# Reading an Interface One Residue at a Time: A Minibinder Against a TlpA Family Disulfide Reductase

The target, a TlpA family protein disulfide reductase from Chitinophaga: MNAFVMIWSFWMAAAVTRVSPAELESRLNRTDSPVVVNLWATWCAPCVEELPYFEKAAKKYPGVKFIYLSLDLDDAYPHQINAFIQKLGLTGEVWWMEESNANKYASIIDAQWKGSLPATLFIHPGKKYRKFVQGAMDEGAVMREVEWLVKNKSY

The starting design, a 94-residue minibinder: MSLKERLKELLERLRRLMEKDDNEFYRRFFRAMYRIVDENDDPDDWFFYLASAFGNYGDDDGDVFQFFNFDDLDEETREVVKEVVRVLYALKKQ

Computed backbone of the complex, before any changes:
Amino acid sequence: MNAFVMIWSFWMAAAVTRVSPAELESRLNRTDSPVVVNLWATWCAPCVEELPYFEKAAKKYPGVKFIYLSLDLDDAYPHQINAFIQKLGLTGEVWWMEESNANKYASIIDAQWKGSLPATLFIHPGKKYRKFVQGAMDEGAVMREVEWLVKNKSY
Amino acid sequence: MSLKERLKELLERLRRLMEKDDNEFYRRFFRAMYRIVDENDDPDDWFFYLASAFGNYGDDDGDVFQFFNFDDLDEETREVVKEVVRVLYALKKQ
């Protein structure tokens, strides 16, 4: 493969990843690192407004895996979601949930969650830590939760 | 008219009322809500999406304001939002 093709292939690497409920569960269960799962959609203004705060935290805590799980309907996948990734400069992993009915996968996220957006799940498998936050978060709240996620001791 | 069809009518009316607004998120929001209702036959499959989005209507608390600012809406649009909430609570009592 010539250098020009390799450069284009590198640029064309998928930004958004399609996931099923089963794949979501499997990927979250296999992780050994601290994880932040932010639930969002391109039609959710408060979701989009808070994403820069999560990106700032991602840069400060590179040992934490940031996953932006889009709940958009299929007409936004992949092109509109990718456009938002580019506009917002997202560096974390962006996944698209192919199942449009949150009731069918909500228990993977949190038993009390009814599909409201925005929402964020904080998991540290090594510390048996799991916290689910519903509603928009300001920058201070995001930083405090990620700091707690990293520094919290399991007892 | 079924409650599902009434809800779809109200969501489409909101989308049209909000077209004069330069806020792309409102347009995307109401279109997405319409599709969720239209593409799901069982009210249990879509009720929780819309109830979460529209919240406790009538108290002016934060649930209605998650996806739009209720105070920024004109009177006609506010009345349609109130009717969406009434339909959602009617569905909940089933």

The structures described here are computer predictions, and the verdicts on binding were derived from them, not from any measurement.

## 1. Arginine 35 to glutamine

Arg35 sits on the binder's second helix. In the starting design it packed against the target's Leu73 and formed salt bridges with two target acids, Asp74 and Asp75. The replacement put a neutral, shorter side chain in its place.

This was predicted to impair binding, so the starting design remained the working design. The model no longer placed the binder confidently on the target, which leaves no new contacts to read. The likely reason is charge: glutamine is polar but cannot form a salt bridge with the two aspartates.

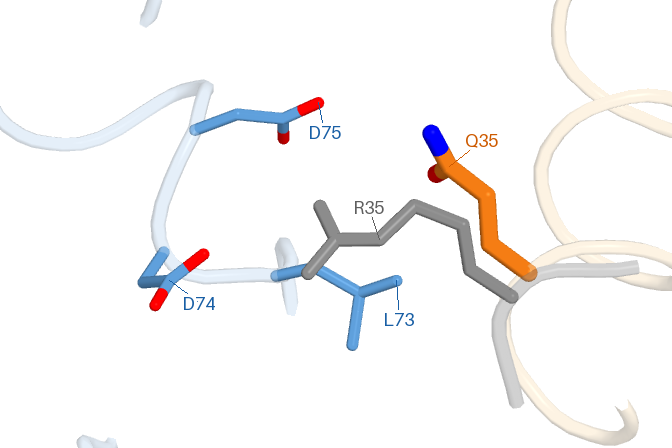
Arginine 35 to glutamine, with the old side chain gray, the new one orange and the target's Leu73, Asp74 and Asp75 blue, the variant laid onto the earlier design's pose. Only one of the repeated predictions is pictured each time, with dashes for its possible hydrogen bonds; the text counts only contacts that most of the models share.

## 2. Methionine 33 to isoleucine

Met33, also on helix 2, packed on the target's Trp43, a large aromatic residue that several binder side chains share. The replacement kept the position hydrophobic but exchanged a long, flexible side chain for a branched one.

By the score the variant was inferior, and the working design stayed as it was. Again the binder had no reliably predicted placement. Since both residues are hydrophobic, loss of greasiness is a poor explanation; a difference in shape against Trp43 is more plausible, though the model cannot confirm it.

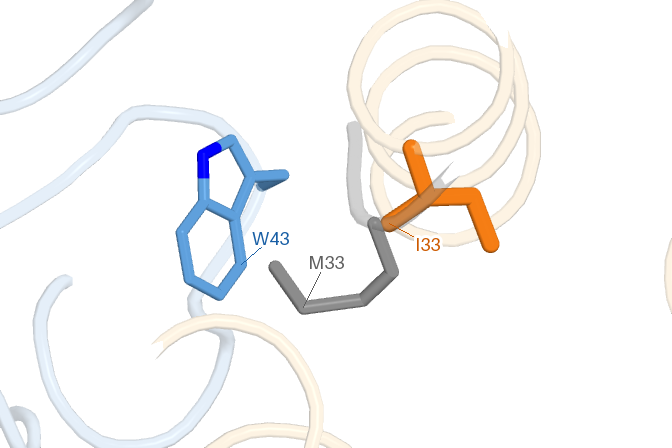
Methionine 33 to isoleucine, shown with the target's Trp43.

## 3. Tyrosine 49 to phenylalanine

Tyr49 lies on helix 3. Its side chain hydrogen-bonded to the backbone of the target's Ser100 and Ala102 and packed on both residues. Phenylalanine keeps the aromatic ring and removes the hydroxyl.

The change was predicted to be tolerated, with no real difference in expected affinity, and it was not carried forward. Phe49 lost the hydrogen bonds but packed instead on the target's Trp43, Gly115 and Leu117. The new hydrophobic contacts may have offset the lost polar ones.

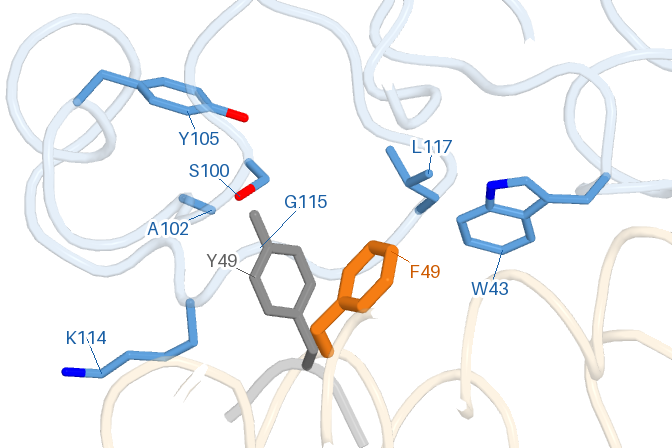
Tyrosine 49 to phenylalanine, shown with the target's Trp43, Ser100, Ala102, Tyr105, Lys114, Gly115 and Leu117.

## 4. Serine 52 to alanine

Ser52, one helical turn beyond Tyr49 on helix 3, packed on the target's Ser116. The replacement removed only its small hydroxyl group.

Predicted binding was about level with that of the working design, which was kept. Ala52 still packed on Ser116. The hydroxyl had made no hydrogen bond to the target in this model, so its removal probably cost little.

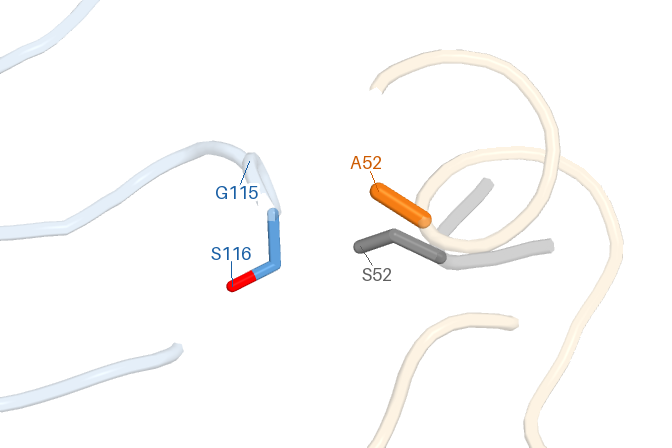
Serine 52 to alanine, shown with the target's Gly115 and Ser116.

## 5. Arginine 28 to glutamate

Arg28, on helix 2, packed its long side chain across the target's Trp43, Gln80 and Phe84. The replacement reversed the charge and shortened the side chain.

It was predicted to be severely damaging, and the working design was unchanged. No trustworthy placement of the binder survived, so Glu28 has no contacts to report. A shorter, negatively charged side chain is probably a poor substitute for arginine's broad packing on this mostly aromatic patch.

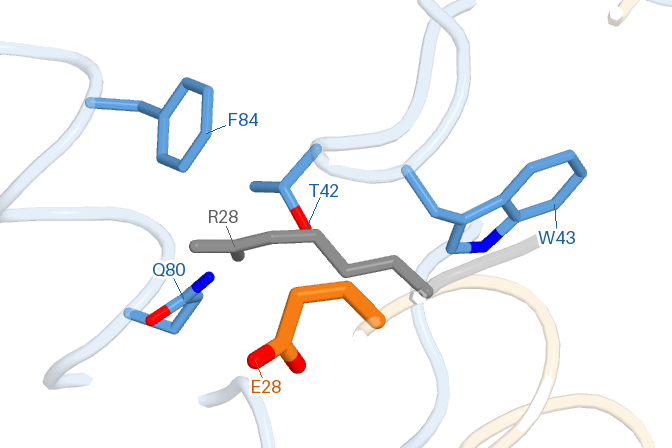
Arginine 28 to glutamate, shown with the target's Thr42, Trp43, Gln80 and Phe84.

## 6. Alanine 51 to asparagine

Ala51, on helix 3, had no steady contact with the target. The replacement introduced a larger, polar side chain.

This was predicted to be advantageous, and the variant became the new working design. Asn51 itself made only a slight contact with the target's Lys114, while the binder's Phe48 gained packing on the target's Trp113. A polar side chain may suit the neighborhood of a charged lysine, but contacts this light explain the gain only in part.

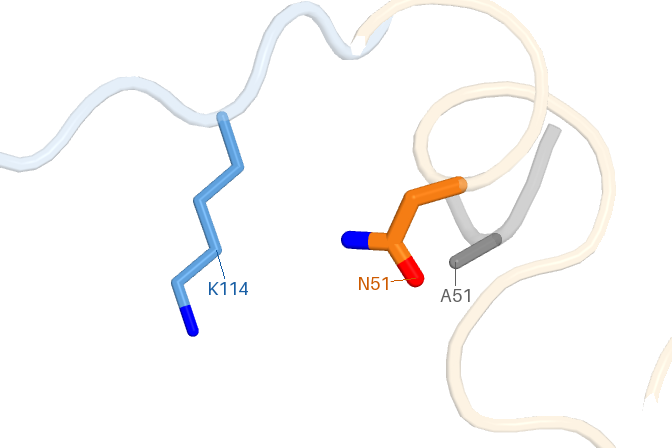
Alanine 51 to asparagine, shown with the target's Lys114.

## 7. Phenylalanine 29 to arginine

Phe29, on helix 2, packed on the target's Trp43, one aromatic ring against another. The replacement placed a long, positively charged side chain there.

The predicted loss of binding was large, and the design with Asn51 remained the working design. The binder could no longer be placed with confidence. The inference is that this position relies on an uncharged aromatic surface facing Trp43, which arginine does not supply.

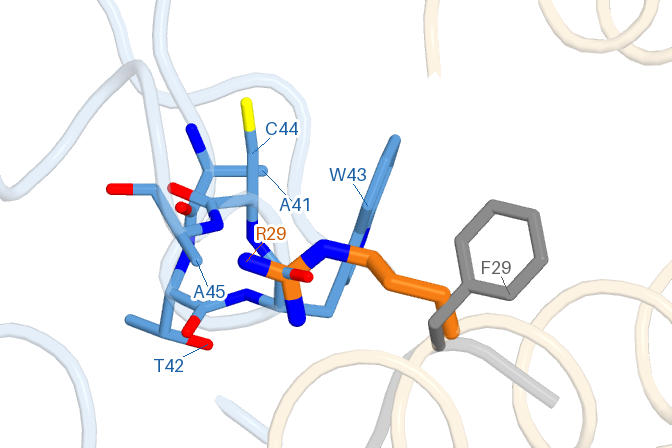
Phenylalanine 29 to arginine, shown with the target's Ala41, Thr42, Trp43, Cys44 and Ala45, the variant laid onto the earlier design's pose.

## 8. Alanine 32 to phenylalanine

Ala32 is a small residue on helix 2, packed on the target's Trp43. The replacement filled the same position with a bulky aromatic ring.

Expected affinity hardly moved, and the replacement was not kept. Phe32 packed on Trp43 and also reached the target's Leu73. Elsewhere, though, three binder residues lost packing: Phe25 on Phe84, Met33 on Trp43 and Ile36 on Leu73. The larger ring seems to have taken over surface its neighbors were already using.

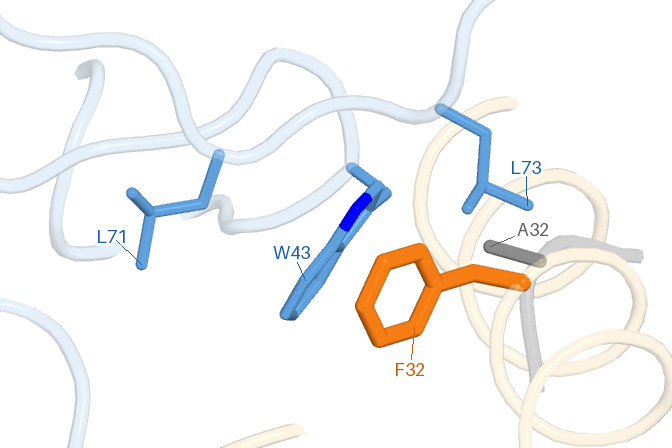
Alanine 32 to phenylalanine, shown with the target's Trp43, Leu71 and Leu73.

## 9. Asparagine 51 to phenylalanine

This replacement returned to position 51 on helix 3, where the working design's asparagine lightly touched the target's Lys114. It swapped a polar side chain for a large hydrophobic one.

The variant was predicted to bind less well, and Asn51 was retained. Phe51 found no steady contact with the target, and the binder's Phe48 lost its packing on the target's Asn103. Size alone evidently did not help; a polar side chain may simply fit this spot better.

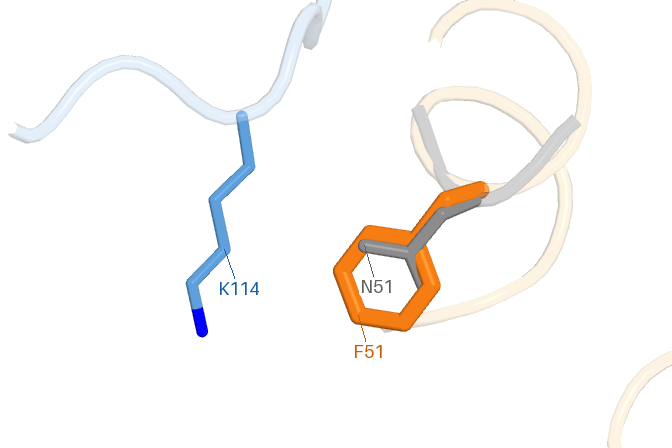
Asparagine 51 to phenylalanine, shown with the target's Lys114.

## 10. Phenylalanine 29 to lysine

Phe29 was changed a second time, now to lysine. As before, the residue being replaced packed on the target's Trp43.

The replacement was expected to reduce affinity greatly, and the working design stood. No dependable pose was predicted. The result matches the one for arginine at this position, and the same inference covers both: a charged chain does not replace an aromatic ring here.

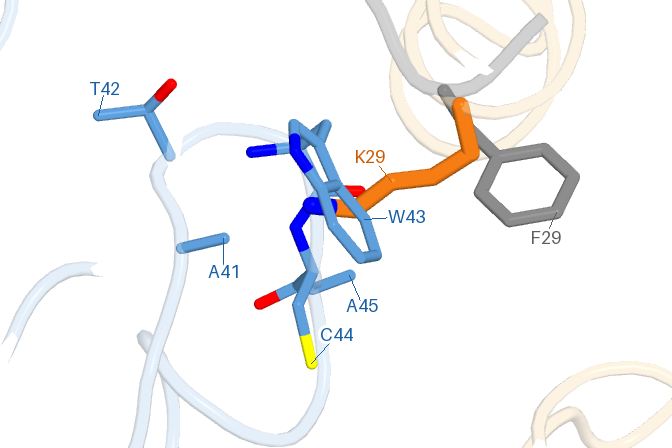
Phenylalanine 29 to lysine, shown with the target's Ala41, Thr42, Trp43, Cys44 and Ala45, the variant laid onto the earlier design's pose.

## 11. Glutamine 66 to isoleucine

Gln66 lies in a loop at the edge of the interface, where it made slight contact with the target's Pro46 and Leu117. The replacement made this position hydrophobic.

By the score the result was inferior, and glutamine stayed. Ile66 kept only a light touch on Pro46. Farther away, the binder's Phe25 lost packing on Phe84, and its Phe48 lost packing on Asn103 and Ala106. How a loop change would cause those distant losses is not clear from the contacts.

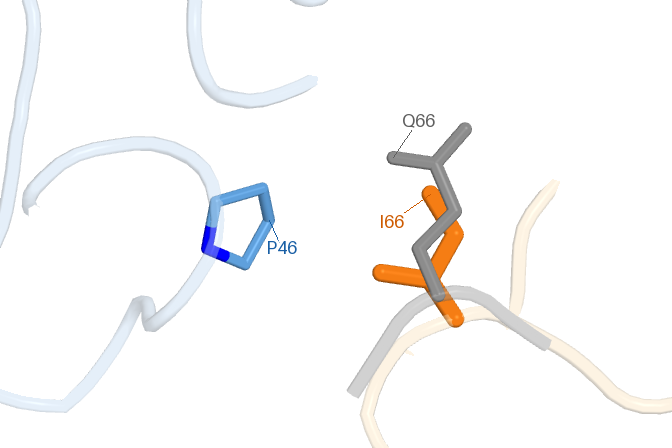
Glutamine 66 to isoleucine, shown with the target's Pro46, the old binder laid onto the new pose.

## 12. Phenylalanine 48 to tyrosine

Phe48, on helix 3, was by now a broad contact point, packing on the target's Ala102, Asn103, Ala106, Trp113, Lys114 and Gly115. The replacement added a hydroxyl to the ring.

It was predicted to be neutral, and phenylalanine was kept. Tyr48 packed only on Lys114 and Gly115. So much lost contact might have suggested a clear penalty; the model showed none, and the contacts do not say why.

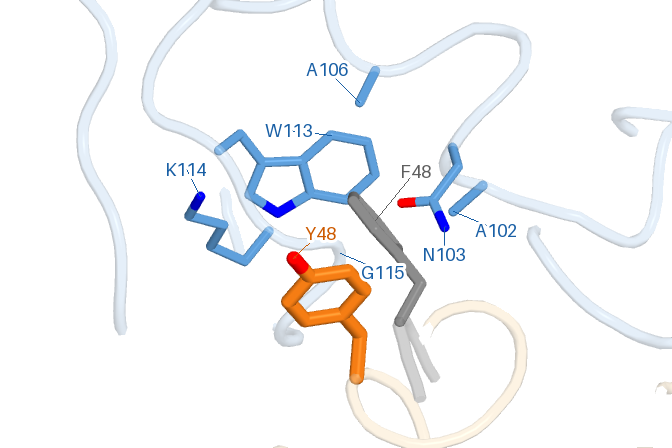
Phenylalanine 48 to tyrosine, shown with the target's Ala102, Asn103, Ala106, Trp113, Lys114 and Gly115.

## 13. Arginine 28 to glutamate, with Asn51 present

The charge reversal at position 28 was tried again, this time in the working design that carried Asn51. There Arg28 packed on the target's Thr42, Trp43, Gln80 and Phe84.

Once more the predicted damage was severe, and arginine was retained. The binder's placement was again uncertain. The verdict held in both backgrounds, which supports the earlier inference that a short, acidic side chain is unsuited to this patch.

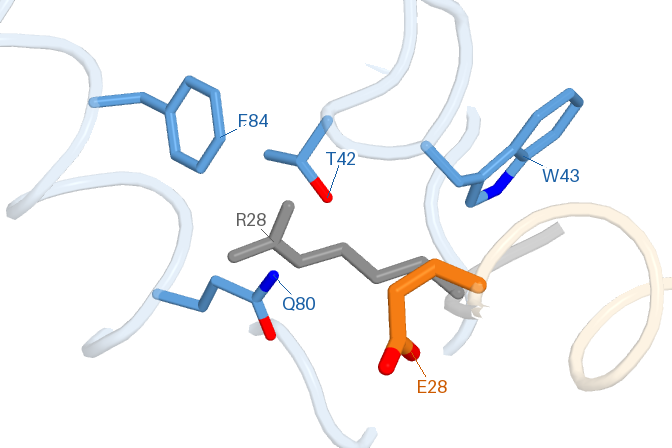
Arginine 28 to glutamate, shown with the target's Thr42, Trp43, Gln80 and Phe84.

## 14. Arginine 28 to histidine

The same arginine, with the same four target neighbors, was then replaced by histidine, a shorter side chain with an aromatic ring.

This was predicted to impair binding, though less drastically than glutamate had, and the working design did not change. His28 packed on the target's Trp43 and Gln80 and hydrogen-bonded to Gln80, but contact with Thr42 and Phe84 was gone. The binder's Phe48 also lost packing on Ala106. Histidine is probably too short to cover all that arginine covers.

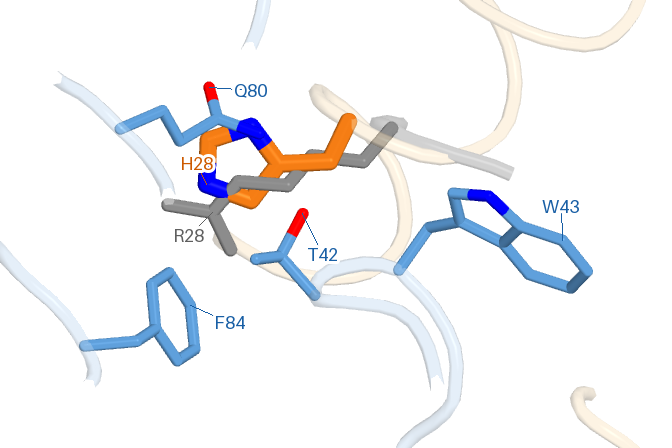
Arginine 28 to histidine, shown with the target's Thr42, Trp43, Gln80 and Phe84.

## 15. Arginine 35 to lysine

Arg35 still packed on the target's Leu73 and formed salt bridges with Asp74 and Asp75. Unlike glutamine, lysine preserves the positive charge.

Even so, the variant was expected to bind more weakly, and arginine stayed. Lys35 kept its packing on Leu73 but only the salt bridge with Asp74. The binder's Arg28 gained a hydrogen bond to Gln80, while Phe25 lost packing on Cys44 and Phe48 lost packing on Ala106 and Trp113. Positive charge alone appears insufficient; engaging both aspartates may matter.

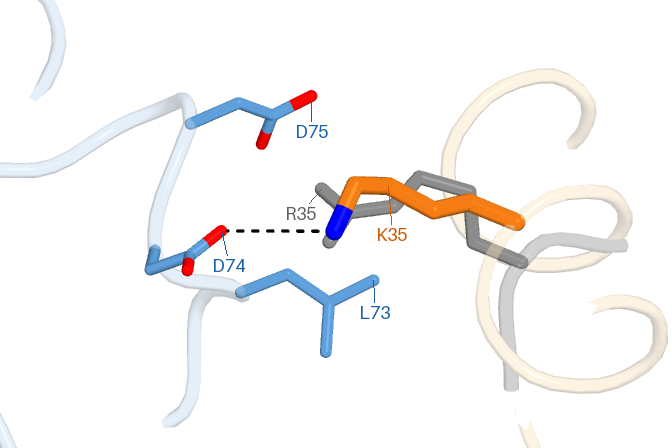
Arginine 35 to lysine, shown with the target's Leu73, Asp74 and Asp75.

## 16. Aspartate 45 to asparagine

Asp45, on helix 3, hydrogen-bonded to the target's Asn101 and packed on it. The replacement kept nearly the same size but exchanged a negatively charged group for a neutral amide.

A large improvement in binding was predicted, and the variant became the new working design. The side chain of Asn45 hydrogen-bonded to the backbone of the target's Ser100 and Ala102 while still packing on Asn101. The binder's Asp42 gained a hydrogen bond to Asn103, and Tyr49 gained packing on Trp43 and a hydrogen bond to Tyr105. Some contacts went: Phe25 with Phe84, Phe48 with Asn103, and the backbone hydrogen bond from Asp44 to Asn103. A neutral amide probably suits this stretch of target backbone better than a charged acid.

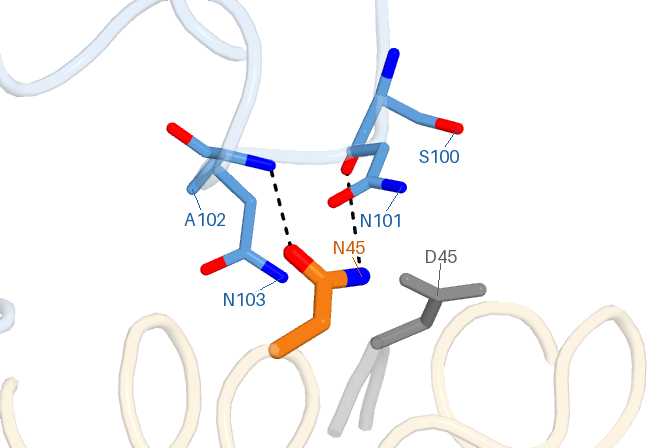
Aspartate 45 to asparagine, shown with the target's Ser100, Asn101, Ala102 and Asn103.

## 17. Alanine 32 to phenylalanine, with Asn45 present

The bulky replacement at position 32 was repeated in the new working design, where Ala32 still packed on the target's Trp43.

This time it was predicted to be damaging, and alanine was kept. Phe32 packed on Trp43, Asp72 and Leu73. Ser52 gained packing on Trp43 and a hydrogen bond to the backbone of Gly115, and Asn51 shifted its hydrogen bond from the backbone of Gly115 to that of Lys114. Met33, however, lost Trp43. Crowding around that tryptophan is a plausible cause.

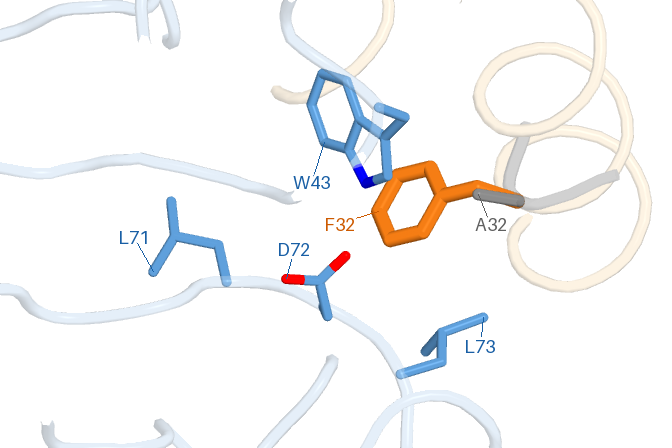
Alanine 32 to phenylalanine, shown with the target's Trp43, Leu71, Asp72 and Leu73.

## The best design

The overall best was the working design from the sixteenth trial. It differs from the start by two replacements, alanine 51 to asparagine and aspartate 45 to asparagine, and its predicted binding is far better. Its interface was confidently modelled.

The best design: MSLKERLKELLERLRRLMEKDDNEFYRRFFRAMYRIVDENDDPDNWFFYLNSAFGNYGDDDGDVFQFFNFDDLDEETREVVKEVVRVLYALKKQ

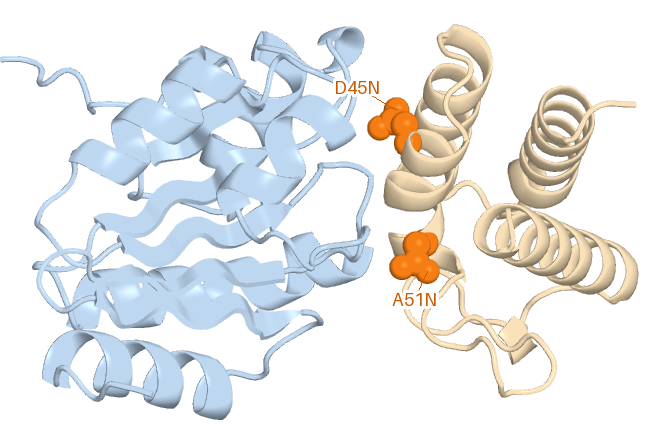
The whole final complex, with the target pale blue, the binder pale orange and the side chains that differ from the start shown as orange spheres.

## What this target wants from a binder

The predictions favor a binder whose second helix surrounds the target's Trp43. Position 29 calls for an aromatic residue: phenylalanine was far better than either arginine or lysine. Position 33 favored methionine over isoleucine. Position 32 is best kept small, since phenylalanine there was neutral in one background and harmful in another. Phe25, Ile36 and Phe67 also make hydrophobic contacts in the final model, but none was varied, so their importance is untested.

Two arginines frame this core. At position 28 the predictions favor a long, positively charged side chain that can spread over Trp43 and its neighbors; histidine was worse and glutamate far worse. At position 35 they favor arginine facing Asp74 and Asp75, with both lysine and glutamine inferior.

On the third helix, neutral polar side chains did well. Asparagine at position 45 gave the largest predicted gain, apparently by engaging the backbone of Ser100 and Ala102. Asparagine at position 51 was favored over both alanine and phenylalanine, for reasons the contacts only partly show. Positions 48 and 49 accepted either phenylalanine or tyrosine, and position 52 either serine or alanine, although positions 49 and 52 were tested only in the starting design. In the nearby loop, glutamine 66 was preferred to isoleucine.

What the predictions advise against is an acid at position 28 or 45, a positively charged chain in place of Phe29, and added bulk at positions 32 and 51.